# Fitting an antibody to a ferredoxin-type surface

An exposed protein strand poses a mixed chemical problem: its backbone needs hydrogen-bond partners, its nonpolar side chains need cover, and its charges need water or a complementary group. Here an antibody Fv faced such a site on a bacterial 4Fe-4S ferredoxin-type domain-containing protein.

Target: MSTNPIKVRRAAAHPDRPGEACKAEPGAYRPEVDPRRCEGKGDCIEVCPYGVFELGRLPDETFDAMPLLARMKSWAHGRKTVFTPKADACRACGLCVVACPERALGLVAAEVG

Starting design: VH: EVQLLESGGGLVQPGGSLRLTCATSGFTNYFYTLSWVRQAPGKGLEWVSSYRESNGRTYYADSVKGRFTISRDNSKSTLSLHMNSLRAEDSALYFCAKLPARTIPPDYSDSWGQGTLVTVSS VL: DIQMTQSPSTLSASVGDRVTITCRASQSIHSNLAWYQQKPGKAPKLLIYTASTLQSGVPSRFSGSGSGTEFTLTISSLQPDDFATYYCQHYYSNLLTFGQGTKVEIK

This is the structural model for those sequences.
Amino acid sequence: MSTNPIKVRRAAAHPDRPGEACKAEPGAYRPEVDPRRCEGKGDCIEVCPYGVFELGRLPDETFDAMPLLARMKSWAHGRKTVFTPKADACRACGLCVVACPERALGLVAAEVG
Amino acid sequence: EVQLLESGGGLVQPGGSLRLTCATSGFTNYFYTLSWVRQAPGKGLEWVSSYRESNGRTYYADSVKGRFTISRDNSKSTLSLHMNSLRAEDSALYFCAKLPARTIPPDYSDSWGQGTLVTVSS
Amino acid sequence: DIQMTQSPSTLSASVGDRVTITCRASQSIHSNLAWYQQKPGKAPKLLIYTASTLQSGVPSRFSGSGSGTEFTLTISSLQPDDFATYYCQHYYSNLLTFGQGTKVEIK
């Protein structure tokens, strides 16, 4: 996958990186994307060593449910967003959280059952 | 500042239905969990149901599975609990709450409404 | 399913007493435990998160300890404002279970 070594190094050294847990077991945490904030810039794709994220277009139903200001922002950026098709490979390194300029990423404990 | 306000409680007969509503405001992102927590008179807190805003996932206590449905309407800034097949043991004060969750970065905060009373009685 | 068991159910104490409440989880929750205080007619209020970290504005006489399956809430010198019911609650999973509560009463 196309990682960016400069962005990886910057994210890894970021003072706000949530880094007390270097790696979790795969699947212990799942990434989440805030569709109101995500502009589809792909920084999360460029820094994820496990290929969790994929660029895509915000679905119509999600777009239509957003507040006006968020819809205008999404439209201005071509309705680009990211999906997490390989979320199960996430090891909770926190690189995507700090690398996103829009602060559109977080990690949450995986669901039980 | 997060603010939560419940409504929709009342008196209902066994087997009946009721819809609770929680008006929500003050959230600055999607990374939170909204919950319904109930407390029967003189009893302890019982978690009922949760909704994770960022992914729409829902969670239910075994005691209410199949009878209660949690839903979120962001256009009206409301969280709802649709309660069906109500029983006497469902009588309680129902709180809407934002509770801590196991997340990265950590989420250490709580917010509670004042509660809305549900009484299931013949 | 993670079950939370508190003891004691009721505790009688005097102002100035050291009060200890315990909470046990049916499996390891690491440090994903919160303590709440609830006064009659009021919503609960978070006191402690991550087993041992005081929430902002909580008096330093409150402390929490433990990890894994056993946890303790301690009030070092009970004050009149501390007569209330206390609950532990895990957030290790998305099924957010509370303990049954401990009522702290004036002796």

All structures were predicted, and each effect came from comparing computed interfaces rather than from measurement. H: and L: mark the antibody's heavy and light chains, unprefixed residues belong to the target, and numbering is sequential along each chain. The baseline means the best design so far.

## Trial 1

H:F31Y and H:I104W enlarged two nonpolar residues. H:Phe31 had rested against Glu32, Val33, Asp34, Ala104 and Leu105. H:Ile104, in CDR-H3, had touched Pro18, Tyr29 and Leu107, sharing a backbone hydrogen bond with the last. The variant was predicted to bind far worse. It had no reliable pose, though crowding at either position was plausible.

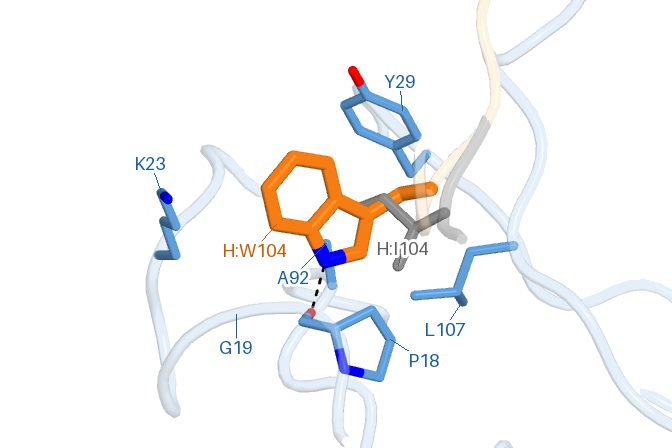
H:I104W is shown near Pro18, Tyr29 and Leu107, with the old side chain gray, the new one orange and target residues blue. These views use one predicted model apiece and draw its polar contacts as dashes; the text follows the consensus of the predictions, so the two can differ.

## Trial 2

H:N29K, H:N55K and L:N94A replaced three peripheral asparagines. H:Asn29 had grazed Asp34 and Arg37, H:Asn55 had brushed Arg30 and Glu32, and L:Asn94 had skirted Ala109 through Glu111. The predicted effect was negative. The new contacts were uncertain, but nearby target arginines may have repelled the lysines.

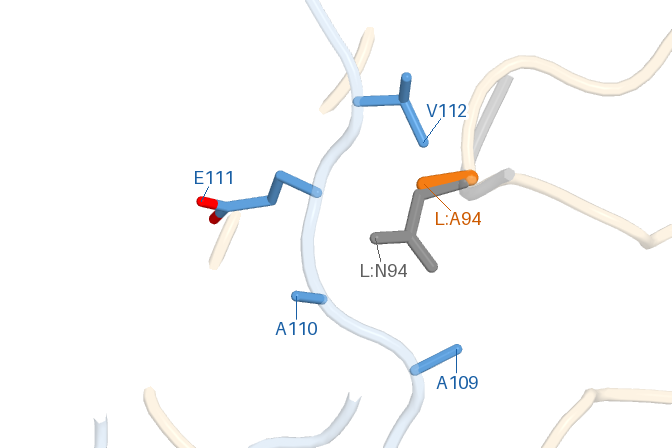
L:N94A is shown beside Ala109, Ala110 and Glu111.

## Trial 3

H:F31Y added a hydroxyl to the ring against Glu32 and Leu105, this time alongside H:R102L and H:T103P. H:Arg102 had hydrogen-bonded to Tyr29 and paired backbones with Ala109, while H:Thr103 had touched Val108. Predicted binding was far worse, with no dependable pose. Proline restricts the backbone and may have distorted CDR-H3, although its effect was not isolated.

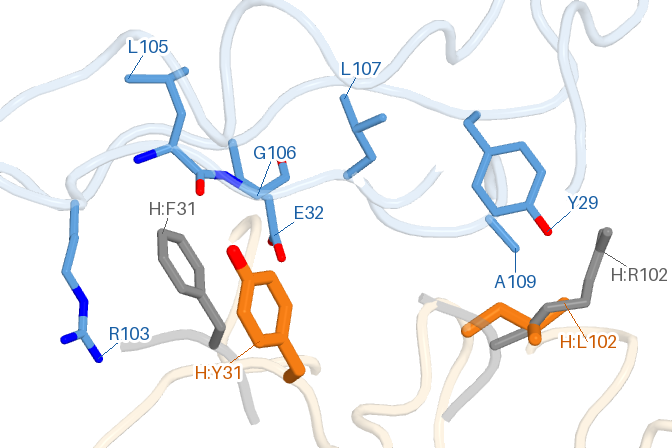
H:F31Y and H:R102L are overlaid on the baseline pose near Tyr29, Glu32 and Ala109.

## Trial 4

L:S93W and L:N94Q altered CDR-L3, where the serine had contacted Val112 and the asparagine had skimmed Ala109 through Glu111. The predicted effect was neutral, and neither was kept. L:Trp93 still touched Val112, L:Gln94 hydrogen-bonded to the Ala109 backbone, and H:Ile104 reached Gly19. These extra contacts apparently brought little net benefit.

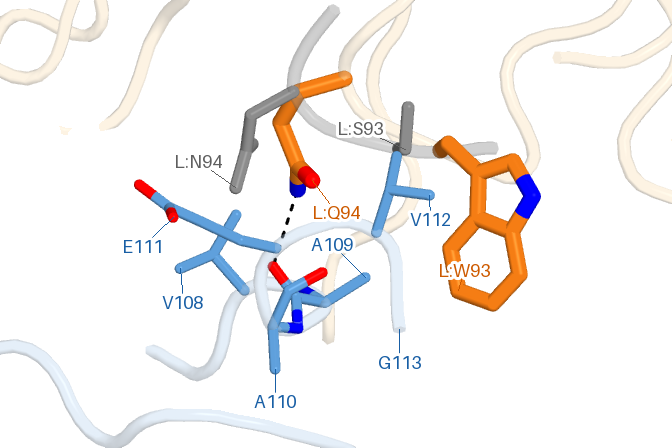
L:S93W and L:N94Q appear with Ala109 and Val112.

## Trial 5

H:T28E, H:R57K and H:I104Y spanned the three heavy-chain loops. H:Thr28 had made a backbone hydrogen bond to Arg37, H:Arg57 had formed a salt bridge with Glu111 beside Arg30, and H:Ile104 had nestled among Pro18, Tyr29 and Leu107. The predicted effect was strongly negative. No trustworthy pose emerged, but an aromatic ring may again have fitted poorly at H:104.

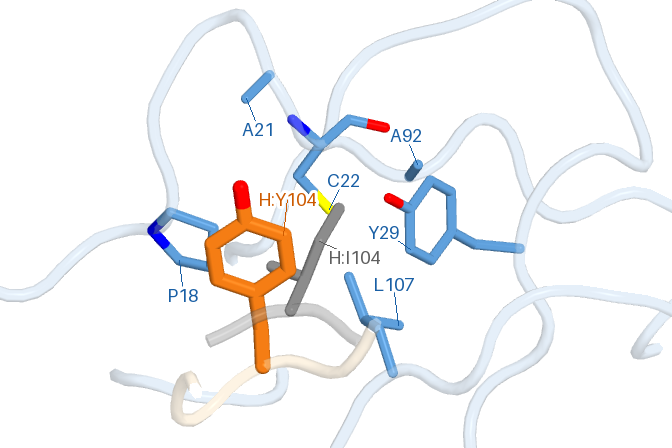
H:I104Y is drawn among Pro18, Tyr29 and Leu107.

## Trial 6

H:R57K shortened the salt-bridge partner of Glu111, and L:Y92W enlarged a residue in marginal contact with Ala109. This pair was predicted to bind far worse. Without a credible pose, the loss of arginine's broad charged group could not be separated from the added bulk of tryptophan.

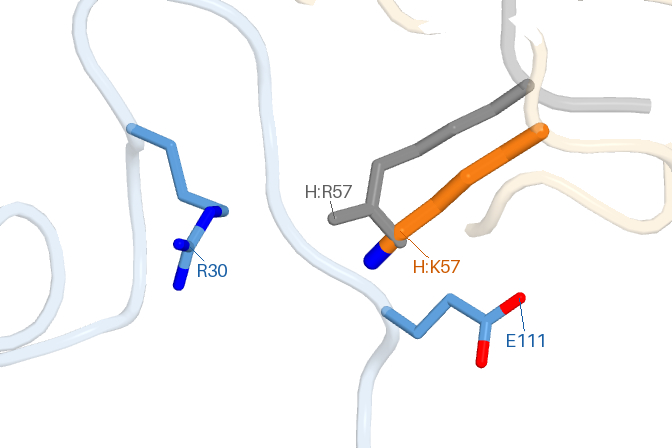
H:R57K appears with Arg30 and Glu111.

## Trial 7

H:R52Y, H:S54R and H:I104M came together. H:Arg52 had formed a salt bridge with Glu32 and touched Val108, H:Ser54 had hydrogen-bonded to Glu32, and H:Ile104 had lain against Tyr29 and Leu107. The result was much worse predicted binding. The complex could not be placed reliably; disturbing both Glu32 partners or losing isoleucine's branched shape might have been responsible.

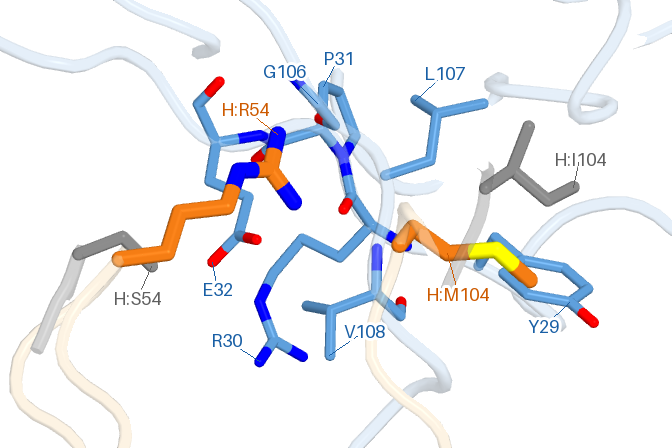
H:I104M and H:S54R are overlaid on the baseline pose near Tyr29, Glu32 and Leu107.

## Trial 8

H:Y32Q replaced a CDR-H1 residue with no persistent target contact, and H:N55S shortened one that had brushed Arg30 and Glu32. The variant was predicted to bind better and became the baseline.

H:Ser55 made a backbone hydrogen bond to Glu32, while H:Gln32 still lacked a lasting contact. H:Phe31 gained Val108 but left Asp34 and Ala104, and H:Thr28 lost its bond to Arg37. The smaller side chains may have let the loops settle differently, though neither mutation could be credited alone.

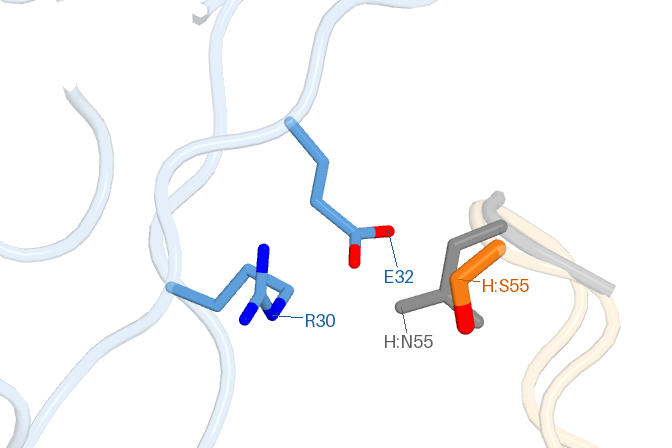
H:N55S is shown beside Arg30 and Glu32.

## Trial 9

H:F31D and H:S55L replaced the ring now covering Glu32, Leu105, Gly106 and Val108, and the serine bonded to Glu32. A large negative effect was predicted, and the pose was uncertain. Aspartate probably sacrificed nonpolar packing while bringing a like charge toward Glu32, and leucine may have crowded CDR-H2.

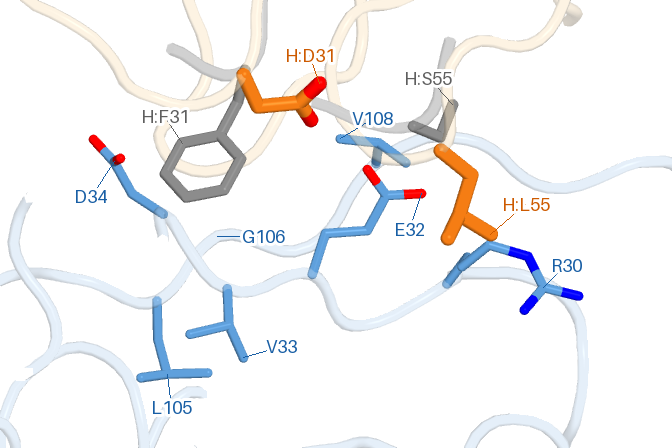
H:F31D and H:S55L are overlaid on the baseline pose near Glu32, Leu105 and Val108.

## Trial 10

H:S55N, H:Y59F and H:I104T changed residues that had, respectively, bonded to Glu32, hydrogen-bonded to Glu111, and contacted Pro18, Tyr29 and Leu107. The combination was predicted to bind far worse. Its contacts were unresolved, but removing the tyrosine hydroxyl, putting polar threonine against a nonpolar patch and restoring asparagine could each have contributed.

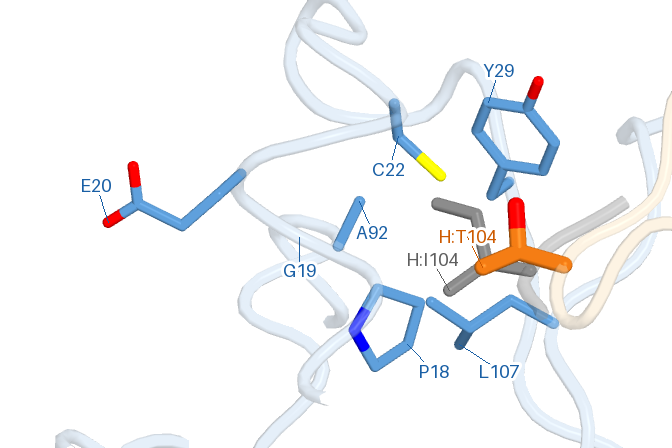
H:I104T is drawn among Pro18, Tyr29 and Leu107.

## Trial 11

H:Y108D and H:D110A in CDR-H3 accompanied L:T53S in CDR-L2. None of the old residues had consistently touched the target. The predicted effect was positive, and all three mutations entered the baseline. The replacements made no lasting contacts either, so contacts did not explain the gain. An indirect effect on loop shape was possible.

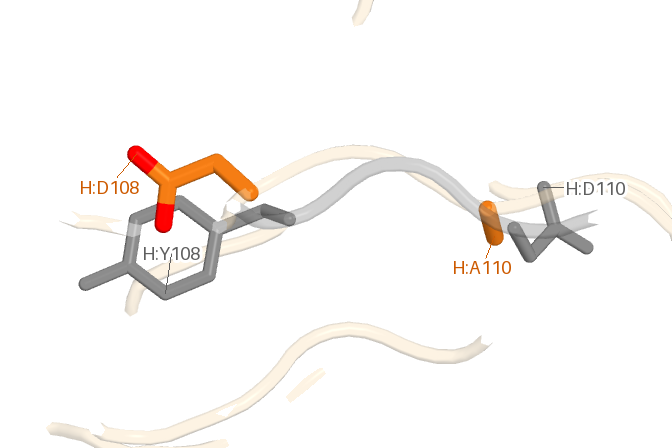
H:Y108D and H:D110A are shown with no target residue close enough to draw.

## Trial 12

H:Y30N, H:S54D and H:I104F altered three contact points. H:Tyr30 had leaned on Asp34 and Pro35, H:Ser54 had hydrogen-bonded to Glu32, and H:Ile104 had touched Pro18, Gly19, Tyr29 and Leu107. Binding was predicted to be far worse, without a convincing pose. Repulsion between aspartate and Glu32 may have compounded poorer packing at the other two positions.

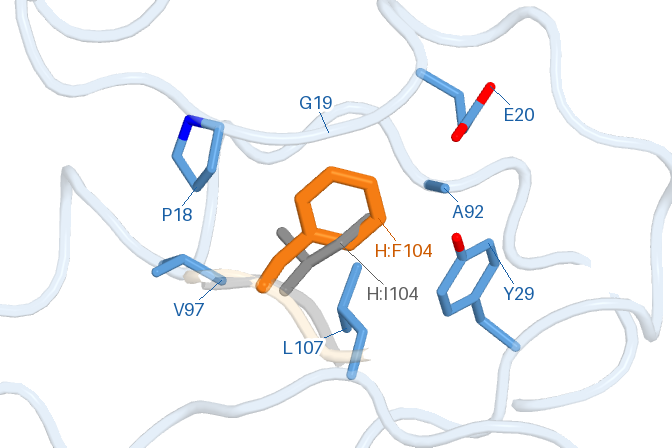
H:I104F is overlaid on the baseline pose near Pro18, Tyr29 and Leu107.

## Trial 13

H:Y30F, H:R52P and H:P105L were combined. H:Tyr30 had contacted Asp34 and Pro35, H:Arg52 by now touched only Val108, and H:Pro105 had sat against Pro18 and Val97. Their predicted effect was strongly negative. No reliable arrangement was found, perhaps because adding one proline and removing another reshaped two loops.

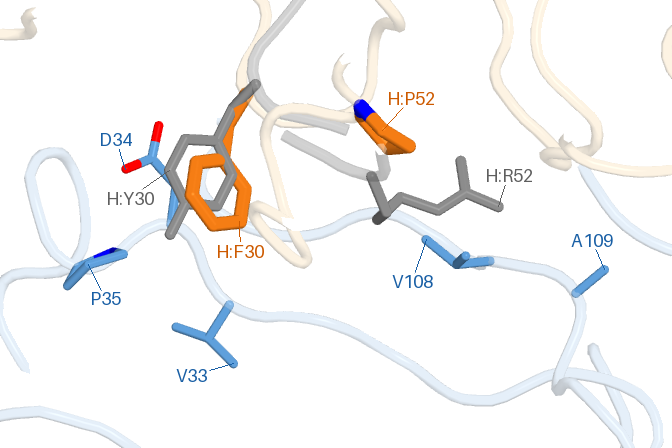
H:Y30F and H:R52P appear with Asp34, Pro35 and Val108.

## Trial 14

H:Y30N, H:F31V and H:R102L removed the rings lying on Pro35 and Leu105, along with an arginine that had touched Tyr29 and bonded to the backbones of Ala28 and Ala109. This variant was predicted to bind much worse. Its pose was uncertain, but the smaller residues probably covered less surface, and leucine offered no side-chain hydrogen bond.

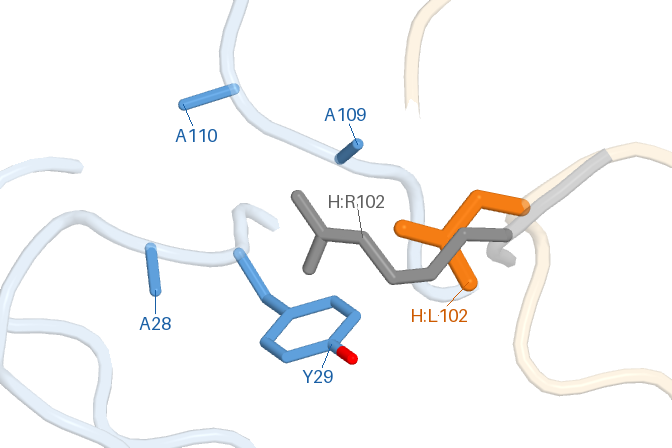
H:R102L is shown beside Ala28, Tyr29 and Ala109.

## Trial 15

H:R52H and H:R57K replaced two CDR-H2 arginines, the first against Val108 and the second paired with Glu111 beside Arg30. Predicted binding was essentially unchanged, so the baseline stayed.

H:His52 only grazed Ala109, and H:Lys57 remained against Arg30 without the salt bridge. Hydrogen bonds from H:Ser54 to Glu32 and from L:Asn94 to Ala109 also disappeared. These interactions seemed dispensable here, suggesting that the earlier losses involving H:R57K depended on its companion mutations or the older baseline.

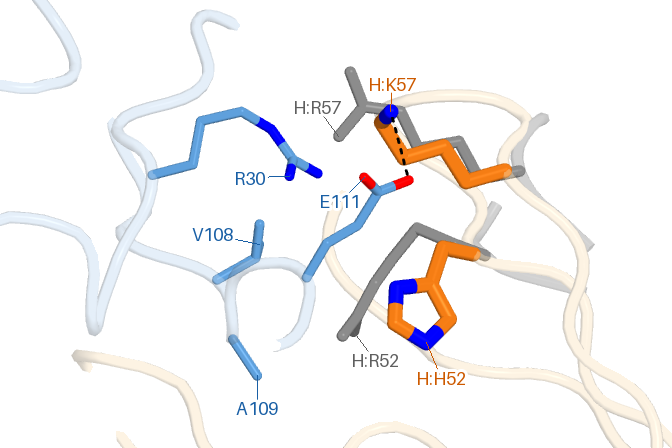
H:R52H and H:R57K appear with Arg30, Val108, Ala109 and Glu111.

## Trial 16

H:S54N and H:R57W enlarged the hydrogen-bond partner of Glu32 and the salt-bridge partner of Glu111. A negative effect was predicted.

H:Asn54 touched Glu32 and bonded to the Val33 backbone, while H:Trp57 lay against Arg30 and Glu111 with no salt bridge. H:Arg52 regained its bridge to Glu32 and H:Arg102 its bond to Tyr29, but H:Phe31 left Gly106 and Val108, and H:Tyr59 lost its bond to Glu111. The bulkier pair may have shifted the interface, costing more than the new bonds repaid.

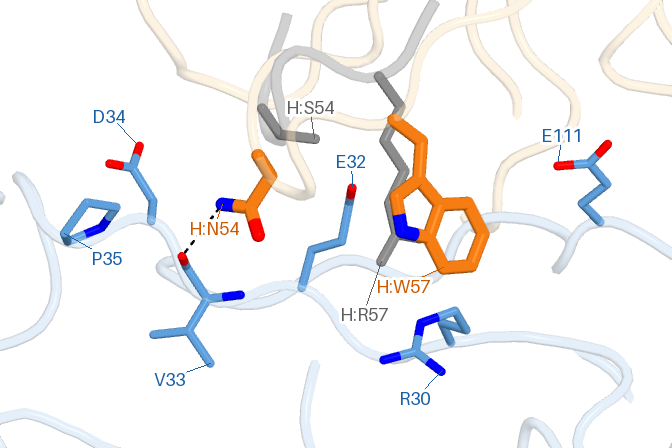
H:S54N and H:R57W are drawn with Arg30, Glu32, Val33 and Glu111.

## The resulting design

The overall best came from trial 11 and carried H:Y32Q, H:N55S, H:Y108D, H:D110A and L:T53S. It was predicted to bind far better than the start, with moderate confidence in the modelled interface.

Final design: VH: EVQLLESGGGLVQPGGSLRLTCATSGFTNYFQTLSWVRQAPGKGLEWVSSYRESSGRTYYADSVKGRFTISRDNSKSTLSLHMNSLRAEDSALYFCAKLPARTIPPDDSASWGQGTLVTVSS VL: DIQMTQSPSTLSASVGDRVTITCRASQSIHSNLAWYQQKPGKAPKLLIYTASSLQSGVPSRFSGSGSGTEFTLTISSLQPDDFATYYCQHYYSNLLTFGQGTKVEIK

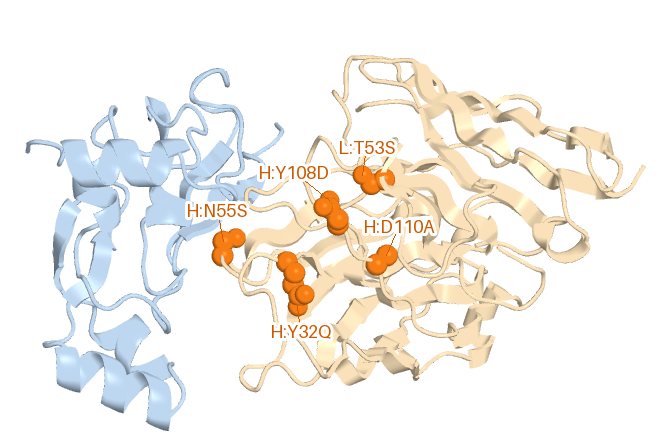
The final complex shows the target in pale blue, the antibody in pale orange and side chains that differ from the start as orange spheres.

## What the predictions favored

The favored interface ran CDR-H3 along the target, with backbone bonds from H:Arg102 to Ala109 and from H:Ile104 to Leu107, and H:Thr103 against Val108. Branched, nonpolar H:Ile104 and compact H:Pro105 covered the patch around Pro18, Tyr29 and Val97. Aromatic H:Tyr30 covered Pro35, and H:Phe31 covered Leu105 and Val108. Small polar residues at H:54 and H:55 suited Glu32, while H:Arg57 and H:Tyr59 engaged Glu111, although that salt bridge was not always needed.

The predictions disfavored combinations that replaced H:Tyr30, H:Phe31, H:Arg102 or H:Ile104, put acidic or bulky residues near Glu32, or added or removed loop prolines. Because every trial changed several residues, these preferences remained inferences. Both predicted gains came from keeping the central side chains and adjusting residues at or beyond the rim of the interface.